Target, a histidine kinase from Bacteroidota (possibly a single domain): MNEKPNLDYIQKISGGDQAFEEKLLAVIRKEIVVEIDEYQENMKELLLDKASENIHKLKHKISILGLEKGYKIAVEFEEELKRGDFCHKEQFDEILKNILTFINES

Starting antibody Fv: VH: QVQLQQSGPELVRPGVSVKISCKGSGYTFTDYQMHWVKQSHAESLEWIGVILPRLGMANYNQKFKDKATMTVDISSSTAYLELARLTSEDSAIYYCARDPILERYIDYWGQGTLVTVSS VL: DIVMTQTPKFLLVSAGDKVTITCKASQSISNYLTWYQQKPGQSPKLLIYYASSRFAGVPDRFTGSGYGTDFTFTISTVQAEDLAVYFCQQSTINPLTFGGGTKVEIK

Backbone model:
């Protein structure tokens, strides 16, 4: 299944309130860019405990952007990094790329 | 074990405000959204609103927008409901309840906080 | 707001009877309907989510069905401990809204 970032959850919680929806998206956009940059830097430096902490925060926003499978991958990857495994790194990085594309186009 | 522990009952005079607490334990507090629900007499449940703890953002039922203020303290894993300018119509049991973000159902409720507004 | 109309408001039954409660939504809510049980003096407890899925630890005498606007909750063989008020609730869009409740008493 080819899952994509979406506004389904954000629209549900907003209940049709466009001002709230726009404010929530703005907060997510501002925070997620910083968090992705921190994740990428920690992975580059092989600071795996710190990278796992970055994933912990990022999975929350992955959830808010409606990525059900992406959330499960993030949970697994977070645990993998704690033991030095990289099985889901490529999938997780693809999720982050899709999120950045989505945010820039909206 | 998931628990939502609410503060004790409140007996207050009209016109004052109260602040109810709800401490979450046994789970990652910021991975769930927190709802507040009013139960007045006669089998009546009304949704007050929801707060996203990591973002501190709250969305209110329009009926309660001028009555209720929801906040969180992430460091203590505690959500708060403040009710302003109380009247007898505000006498009720108030519940906190959590909801996993990706699911569309509340899975656990607090024990409730009885608020009694008397002259 | 989505109005949830729950019927009946009251049921007096004997142990062993089948209980049926209906809930109608004013617009489609897909399967995003939840059933709660609230025993006297207790907070609501989750029984059924997504219209038909039993929550962990819920006995299989409790079932739910429906999609769209019309939903049914059933207790196949009611027991004395099932004395409670039962509520439906939609989770399709905020504000979350509840049915008016059904009080079930056992004679």
């Amino acid at each position: 299944m080819n899952e994509k970032p979406n506004l389904d959850y954000i629209q549900k919680i907003s209940g049709g309130d466009q001002a709230f929806e726009e404010k929530l998206l703005a907060v997510i956009r501002k925070e997620i860019v910083v968090e992705i940059d921190e994740y990428q830097e920690n992975m580059k430096e092989l600071l795996l405990d710190k990278a796992s902490e970055n994933i912990h925060k990022l999975k929350h926003k992955i959830s808010i952007l409606g990525l059900e499978k992406g959330y499960k991958i993030a949970v697994e990857f977070e645990e993998e990094l704690k033991r030095g495994d990289f099985c889901h790194k490529e999938q997780f990085d693809e999720i982050l790329k899709n999120i950045l594309t989505f945010i820039n186009e909206s | 074990q998931v628990q939502l522990q609410q503060s004790g009952p409140e007996l207050v005079r009209p016109g004052v405000s109260v602040k109810i607490s709800c401490k979450g334990s046994g789970y990652t507090f910021t991975d769930y959204q927190m709802h507040w629900v009013k139960q007045s007499h006669a089998e009546s449940l009304e949704w007050i609103g929801v707060i996203l703890p990591r973002l501190g953002m709250a969305n209110y039922n329009q009926k309660f927008k001028d009555k209720a203020t929801m906040t969180v303290d992430i460091s203590s894993s505690t959500a708060y409901l403040e009710l302003a300018r109380l009247t007898s119509e505000d006498s009720a049991i108030y519940y906190c309840a959590r909801d996993p973000i990706l699911e569309r159902y509340i899975d656990y409720w607090g024990q409730g906080t009885l608020v009694t507004v008397s002259s | 707001d989505i109005v949830m109309t729950q019927t009946p408001k009251f049921l007096l039954v004997s142990a062993g009877d089948k209980v049926t409660i209906t809930c109608k939504a004013s617009q489609s809510i897909s399967n995003y309907l939840t059933w709660y049980q609230q025993k006297p003096g207790q907070s609501p407890k989750l029984l059924i989510y997504y219209a038909s899925s039993r929550f962990a630890g819920v006995p299989d005498r409790f079932t739910g069905s429906g999609y769209g606007t019309d939903f049914t909750f059933t207790i196949s063989t009611v027991q004395a401990e099932d004395l409670a008020v039962y509520f439906c609730q939609q989770s399709t869009i905020n504000p979350l809204t509840f049915g008016g409740g059904t009080k079930v008493e056992i004679k």

The site was mostly helical, taking in target Tyr9, Lys12 and Ile13, a loop around Gly15, a hydrophobic stretch formed by Phe20, Leu24, Val27 and Ile28, and residues from His56 to Tyr71. All structures and outcomes here were computed, and none came from an assay. Binder residues are marked VH or VL, and unmarked residues are the target's. Numbering is sequential along each chain.

The VH T30S variant was predicted to leave the Fv about as able to bind as before. VH Thr30 had made a backbone hydrogen bond to His60, whereas serine only brushed His56 and His60. Neighbouring VH Asp31 picked up a hydrogen bond to His60, which may have compensated. The starting sequence remained the working design.

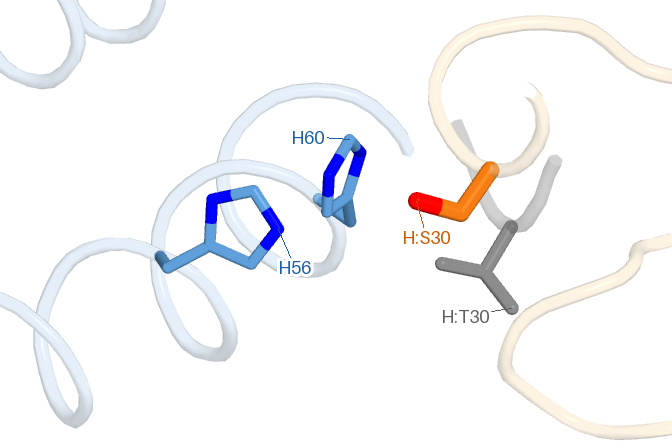
VH T30S beside His56 and His60, with the old side chain gray, the new one orange and target residues blue. Only one of the repeated predictions is pictured each time, with dashes for its possible hydrogen bonds; some don't hold up in repeat predictions, and the text doesn't count them.

VH L55F strengthened the modelled interaction and was kept. Leucine had only grazed Leu24, Val27 and Ile28, while phenylalanine packed against them. The larger ring probably filled this hydrophobic surface better, outweighing some packing lost by nearby CDR-H2 residues.

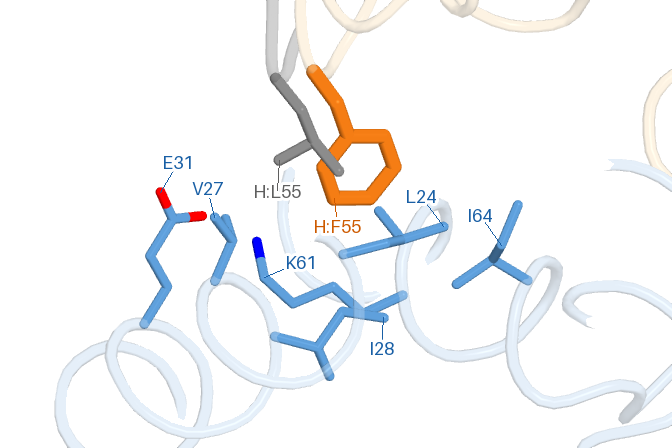
VH L55F with Leu24, Val27, Ile28, Glu31, Lys61 and Ile64.

Predicted affinity for VL S91L went down, and serine stayed. Neither side chain made more than slight contact with Lys12. Hydrogen bonds from VL Asn94 to Lys12 and from the VH Glu103 backbone to Tyr9 disappeared, so the added bulk may have acted indirectly, by disturbing nearby loops.

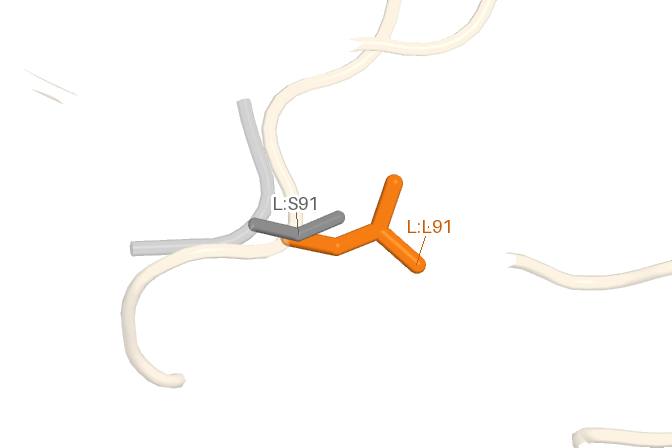
VL S91L, with no target residue near enough to draw.

With VH D31Y and VH L102K together, computed affinity decreased, and both were dropped. The tyrosine hydrogen-bonded to His56 and lay against His60, which aspartate had hardly reached. The lysine met Tyr71 but gave up leucine's packing on Tyr9, Ser63, Gly66 and Glu68. Either replacement could have caused the decline.

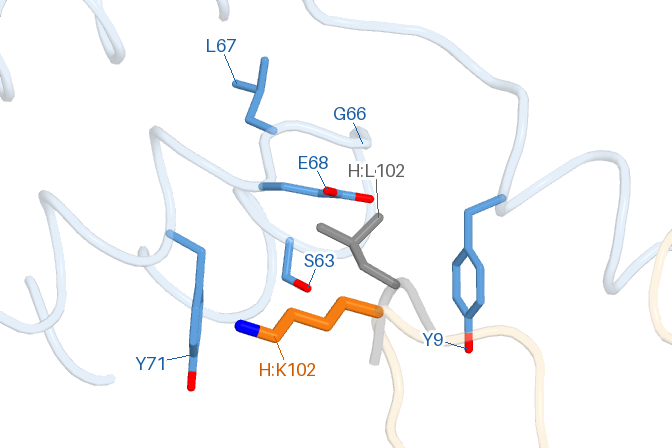
VH L102K with Tyr9, Ser63, Gly66, Leu67, Glu68 and Tyr71.

Versus the working design, VH F55D was predicted to be a far weaker binder and was rejected. No reliable complex emerged. The likely cause was the exchange of a ring resting on Leu24, Val27 and Ile28 for a short carboxylate, which is costly to bury against nonpolar side chains.

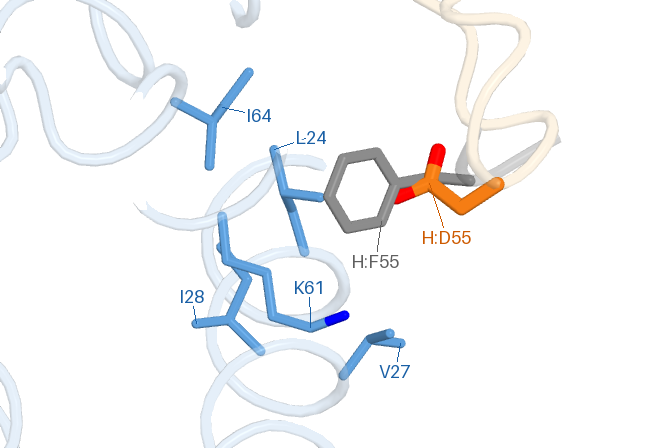
VH F55D laid onto the earlier design's pose, with Leu24, Val27, Ile28, Lys61 and Ile64.

Next came VH R54S with VL N94Q. The pair badly hurt predicted binding, left the pose uncertain and was discarded. VH Arg54 had lain against His60, though close to the like charge of Lys61. VL Asn94 had hydrogen-bonded to Lys12 and the Ile13 backbone, a geometry that the longer glutamine might miss, but the two effects could not be separated.

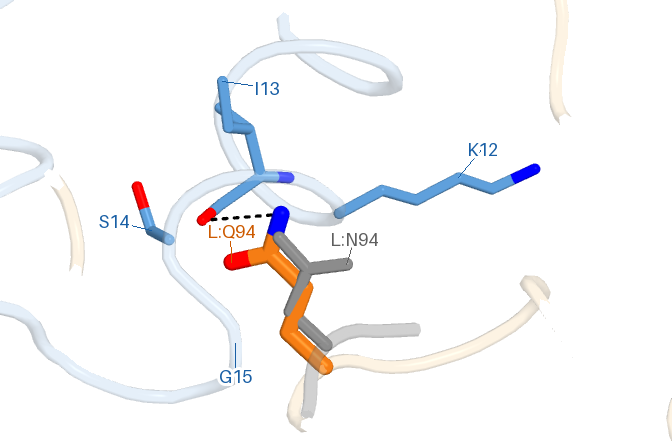
VL N94Q with Lys12, Ile13, Ser14 and Gly15.

The VH L102M variant was expected to bind about as well as the working design, so leucine stayed. Methionine, similarly sized and nonpolar, covered the same surface on Tyr9, Ser63, Gly66 and Glu68. An added backbone hydrogen bond to Tyr9 brought no clear benefit.

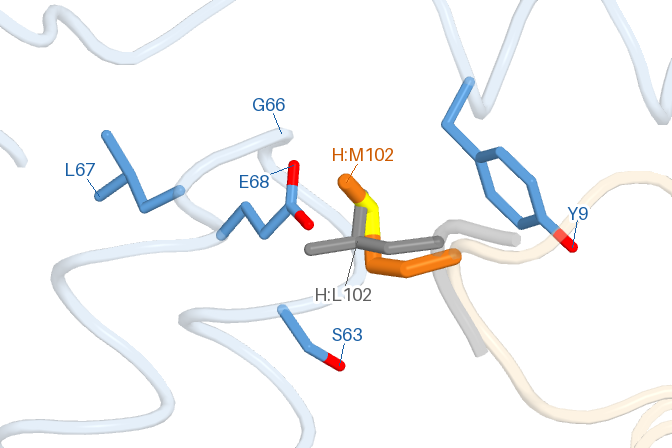
VH L102M with Tyr9, Ser63, Gly66, Leu67 and Glu68.

VH M57I with VL I93Y weakened the modelled interaction and was set aside. VH Ile57 retained methionine's contacts with Phe20 and Leu24 but not Lys23, and VL Tyr93 only skimmed Gly15, where isoleucine had packed. The pose also shifted, taking VH Phe55 off Leu24 and Ile28. That lost packing may explain the result, whichever replacement caused it.

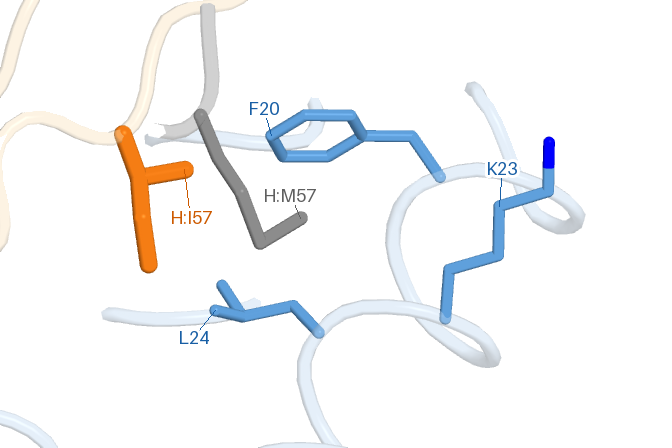
VH M57I with Phe20, Lys23 and Leu24.

Predicted affinity for VH N59K stayed about the same, and it was not adopted. Lysine preserved asparagine's packing on Ser14 and Phe20 while adding a salt bridge to Asp17 and a hydrogen bond to the Ser14 backbone. These polar gains may have done little more than repay the cost of shedding water and fixing a flexible side chain.

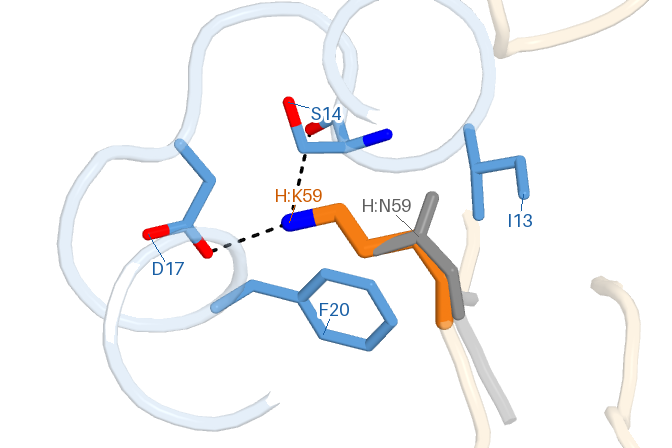
VH N59K with Ile13, Ser14, Asp17 and Phe20.

As a result of VH L102S, computed affinity increased, and serine entered the working design. It sat against Tyr71, abandoning leucine's contacts with Tyr9, Ser63, Gly66 and Glu68. Meanwhile VH Asp31 engaged His56 and His60, and VH Leu52 traded Ile13 for Leu24. A small residue may have let the loops settle more comfortably, although the earlier variant with lysine here showed similar contacts, so these do not fully explain the gain.

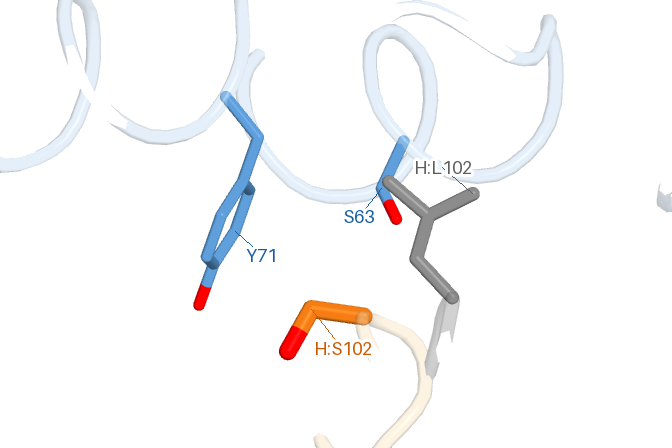
VH L102S with Ser63 and Tyr71, the old binder laid onto the new pose.

Against this working design, VL N94V was predicted to be the weaker binder and was dropped. Valine kept the backbone-to-backbone bond with Lys12 and the packing on Ile13, but lost asparagine's other hydrogen bonds to those residues. Backbone bonds from VH Ile101 and VH Glu103 to Tyr9 also went. Nonpolar contact seemed a poor substitute for the amide.

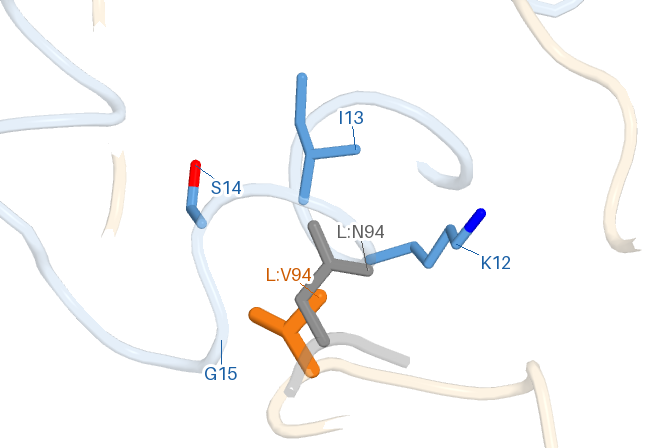
VL N94V with Lys12, Ile13, Ser14 and Gly15.

Then came VL N94Y, which severely hurt predicted binding, so asparagine stayed again. The variant could not be placed on the target with confidence. A large ring plausibly had no room where the short amide had approached the backbone of Lys12 and Ile13.

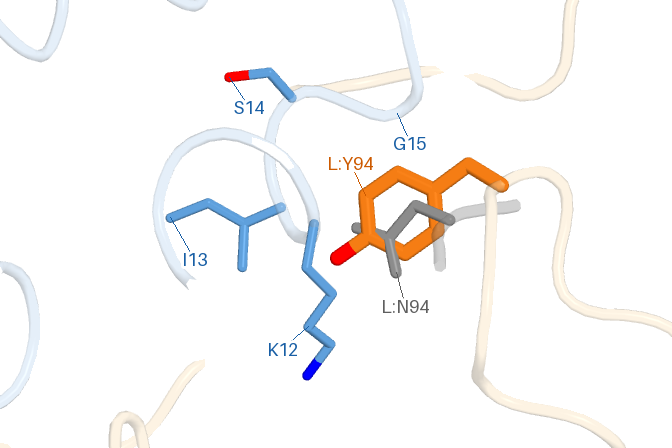
VL N94Y with Lys12, Ile13, Ser14 and Gly15.

VH Q33L with VH M57L was predicted to leave the Fv better able to bind, and both were kept. VH Leu33 lost glutamine's hydrogen bond to Tyr9, while VH Leu57 matched methionine's contacts with Phe20, Lys23 and Leu24. VH Leu52 regained Ile13 and VH Phe55 reached Lys61, so closer packing may have helped, though neither replacement was tested alone. The VH Glu103 bond to Tyr9 and the VL Asn94 side-chain bond to Lys12 were lost, and so were evidently not essential.

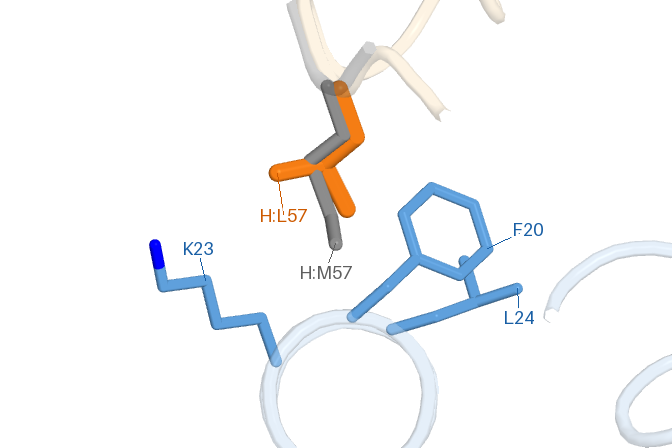
VH M57L with Phe20, Lys23 and Leu24.

VH D99Q with VL T92Y strengthened the modelled interaction, and both were carried forward. VL Tyr92 packed against Lys12, which threonine had only grazed, and an aromatic face suits lysine's long side chain. VH Gln99 lightly touched Tyr9, where aspartate had made no lasting target contact. VH Arg104 also gained a salt bridge to Asp8, perhaps freed by the removal of a nearby negative charge. The credit could belong to either replacement or both.

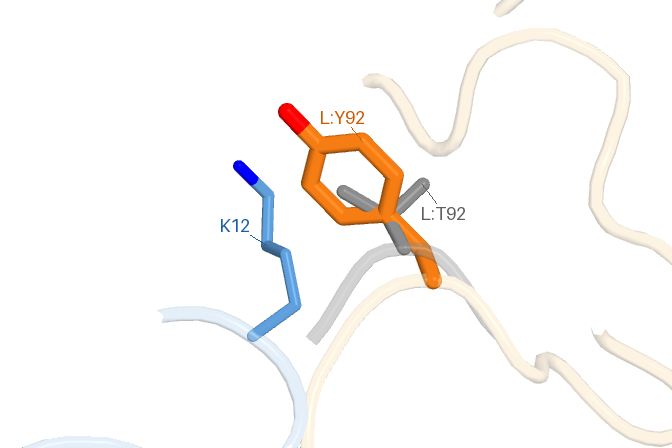
VL T92Y with Lys12.

Predicted affinity for VH R54A with VH I101Q went down, and neither was kept. Alanine removed the like charge near Lys61, but also the salt bridge that arginine by then made with Glu31. Glutamine added a hydrogen bond to the His60 backbone but lost isoleucine's contact with Ile64. Together the losses apparently outweighed the gains.

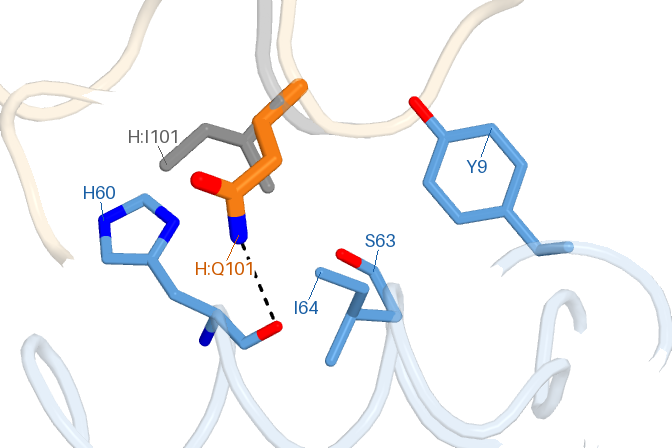
VH I101Q with Tyr9, His60, Ser63 and Ile64.

As a result of VH A58R and VL Y92P, computed affinity decreased sharply, and the pair was rejected. Arginine, like alanine, scarcely met Phe20, while proline still packed on Lys12 and added Tyr9. Elsewhere VH Leu52 left Leu24 and VH Ile101 lost its backbone bond to Tyr9, though other hydrogen bonds formed. The contacts did not explain so large a fall; proline may have strained CDR-L3.

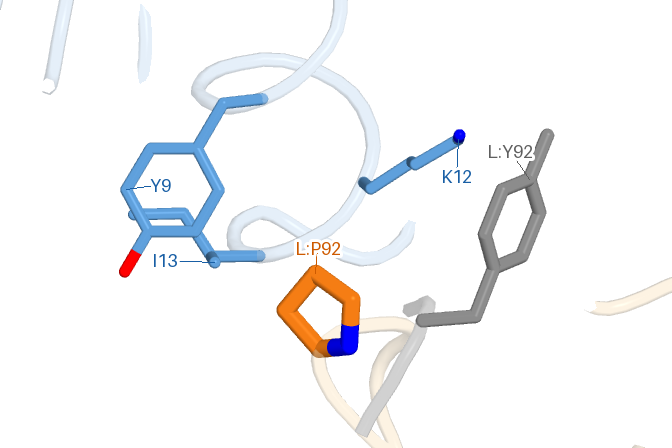
VL Y92P with Tyr9, Lys12 and Ile13, the old binder laid onto the new pose.

Versus the working design, VH L52M with VH L57D was predicted to be a much weaker binder, gave no dependable pose and was dropped. The two leucines had together covered Ile13, Phe20, Lys23 and Leu24. Placing aspartate on this largely hydrophobic patch was the likelier problem, but methionine's share was unknown.

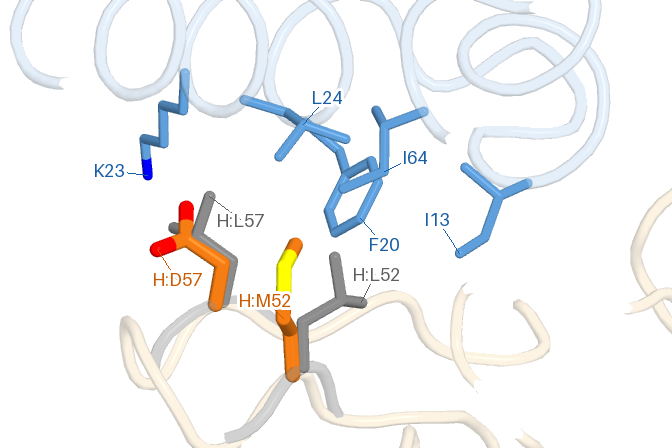
VH L52M and VH L57D laid onto the earlier design's pose, with Ile13, Phe20, Lys23, Leu24 and Ile64.

The best design overall carried VH Q33L, L55F, M57L, D99Q and L102S, plus VL T92Y. It was predicted to bind far better than the start, with a confidently modelled interface.

Final design: VH: QVQLQQSGPELVRPGVSVKISCKGSGYTFTDYLMHWVKQSHAESLEWIGVILPRFGLANYNQKFKDKATMTVDISSSTAYLELARLTSEDSAIYYCARQPISERYIDYWGQGTLVTVSS VL: DIVMTQTPKFLLVSAGDKVTITCKASQSISNYLTWYQQKPGQSPKLLIYYASSRFAGVPDRFTGSGYGTDFTFTISTVQAEDLAVYFCQQSYINPLTFGGGTKVEIK

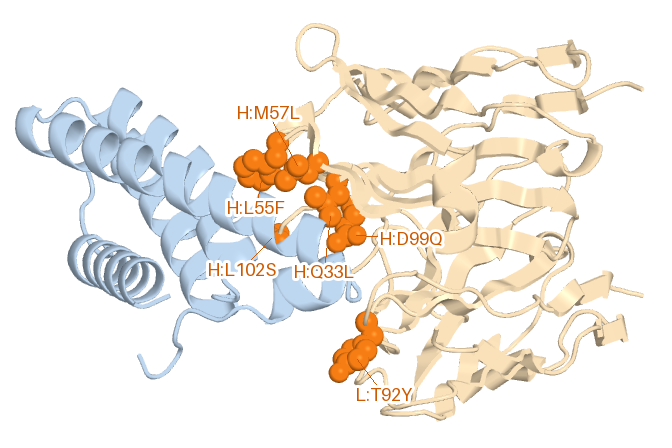
The final complex, with the target pale blue, the binder pale orange and side chains that differ from the start as orange spheres.

The predictions favored a hydrophobic CDR-H2, with VH Leu52, VH Phe55 and VH Leu57 covering Ile13, Phe20, Leu24, Val27 and Ile64, and nonpolar VH Ile101 alongside on His60 and Ile64. Around Lys12 they favored the short amide of VL Asn94, with aromatic VL Tyr92 nearby, and at VH 102 a small serine. Polar contacts completed the interface: VH Asp31 with His56 and His60, VH Arg54 with Glu31, VH Lys65 with Asp17, and VH Arg104 with Asp8. Support was firmest for VH Phe55, VH Ser102 and VL Asn94, each tested by single replacements. The predictions argued against aspartate on the hydrophobic patch, valine or tyrosine at VL 94, leucine at VL 91 and, less certainly, proline at VL 92.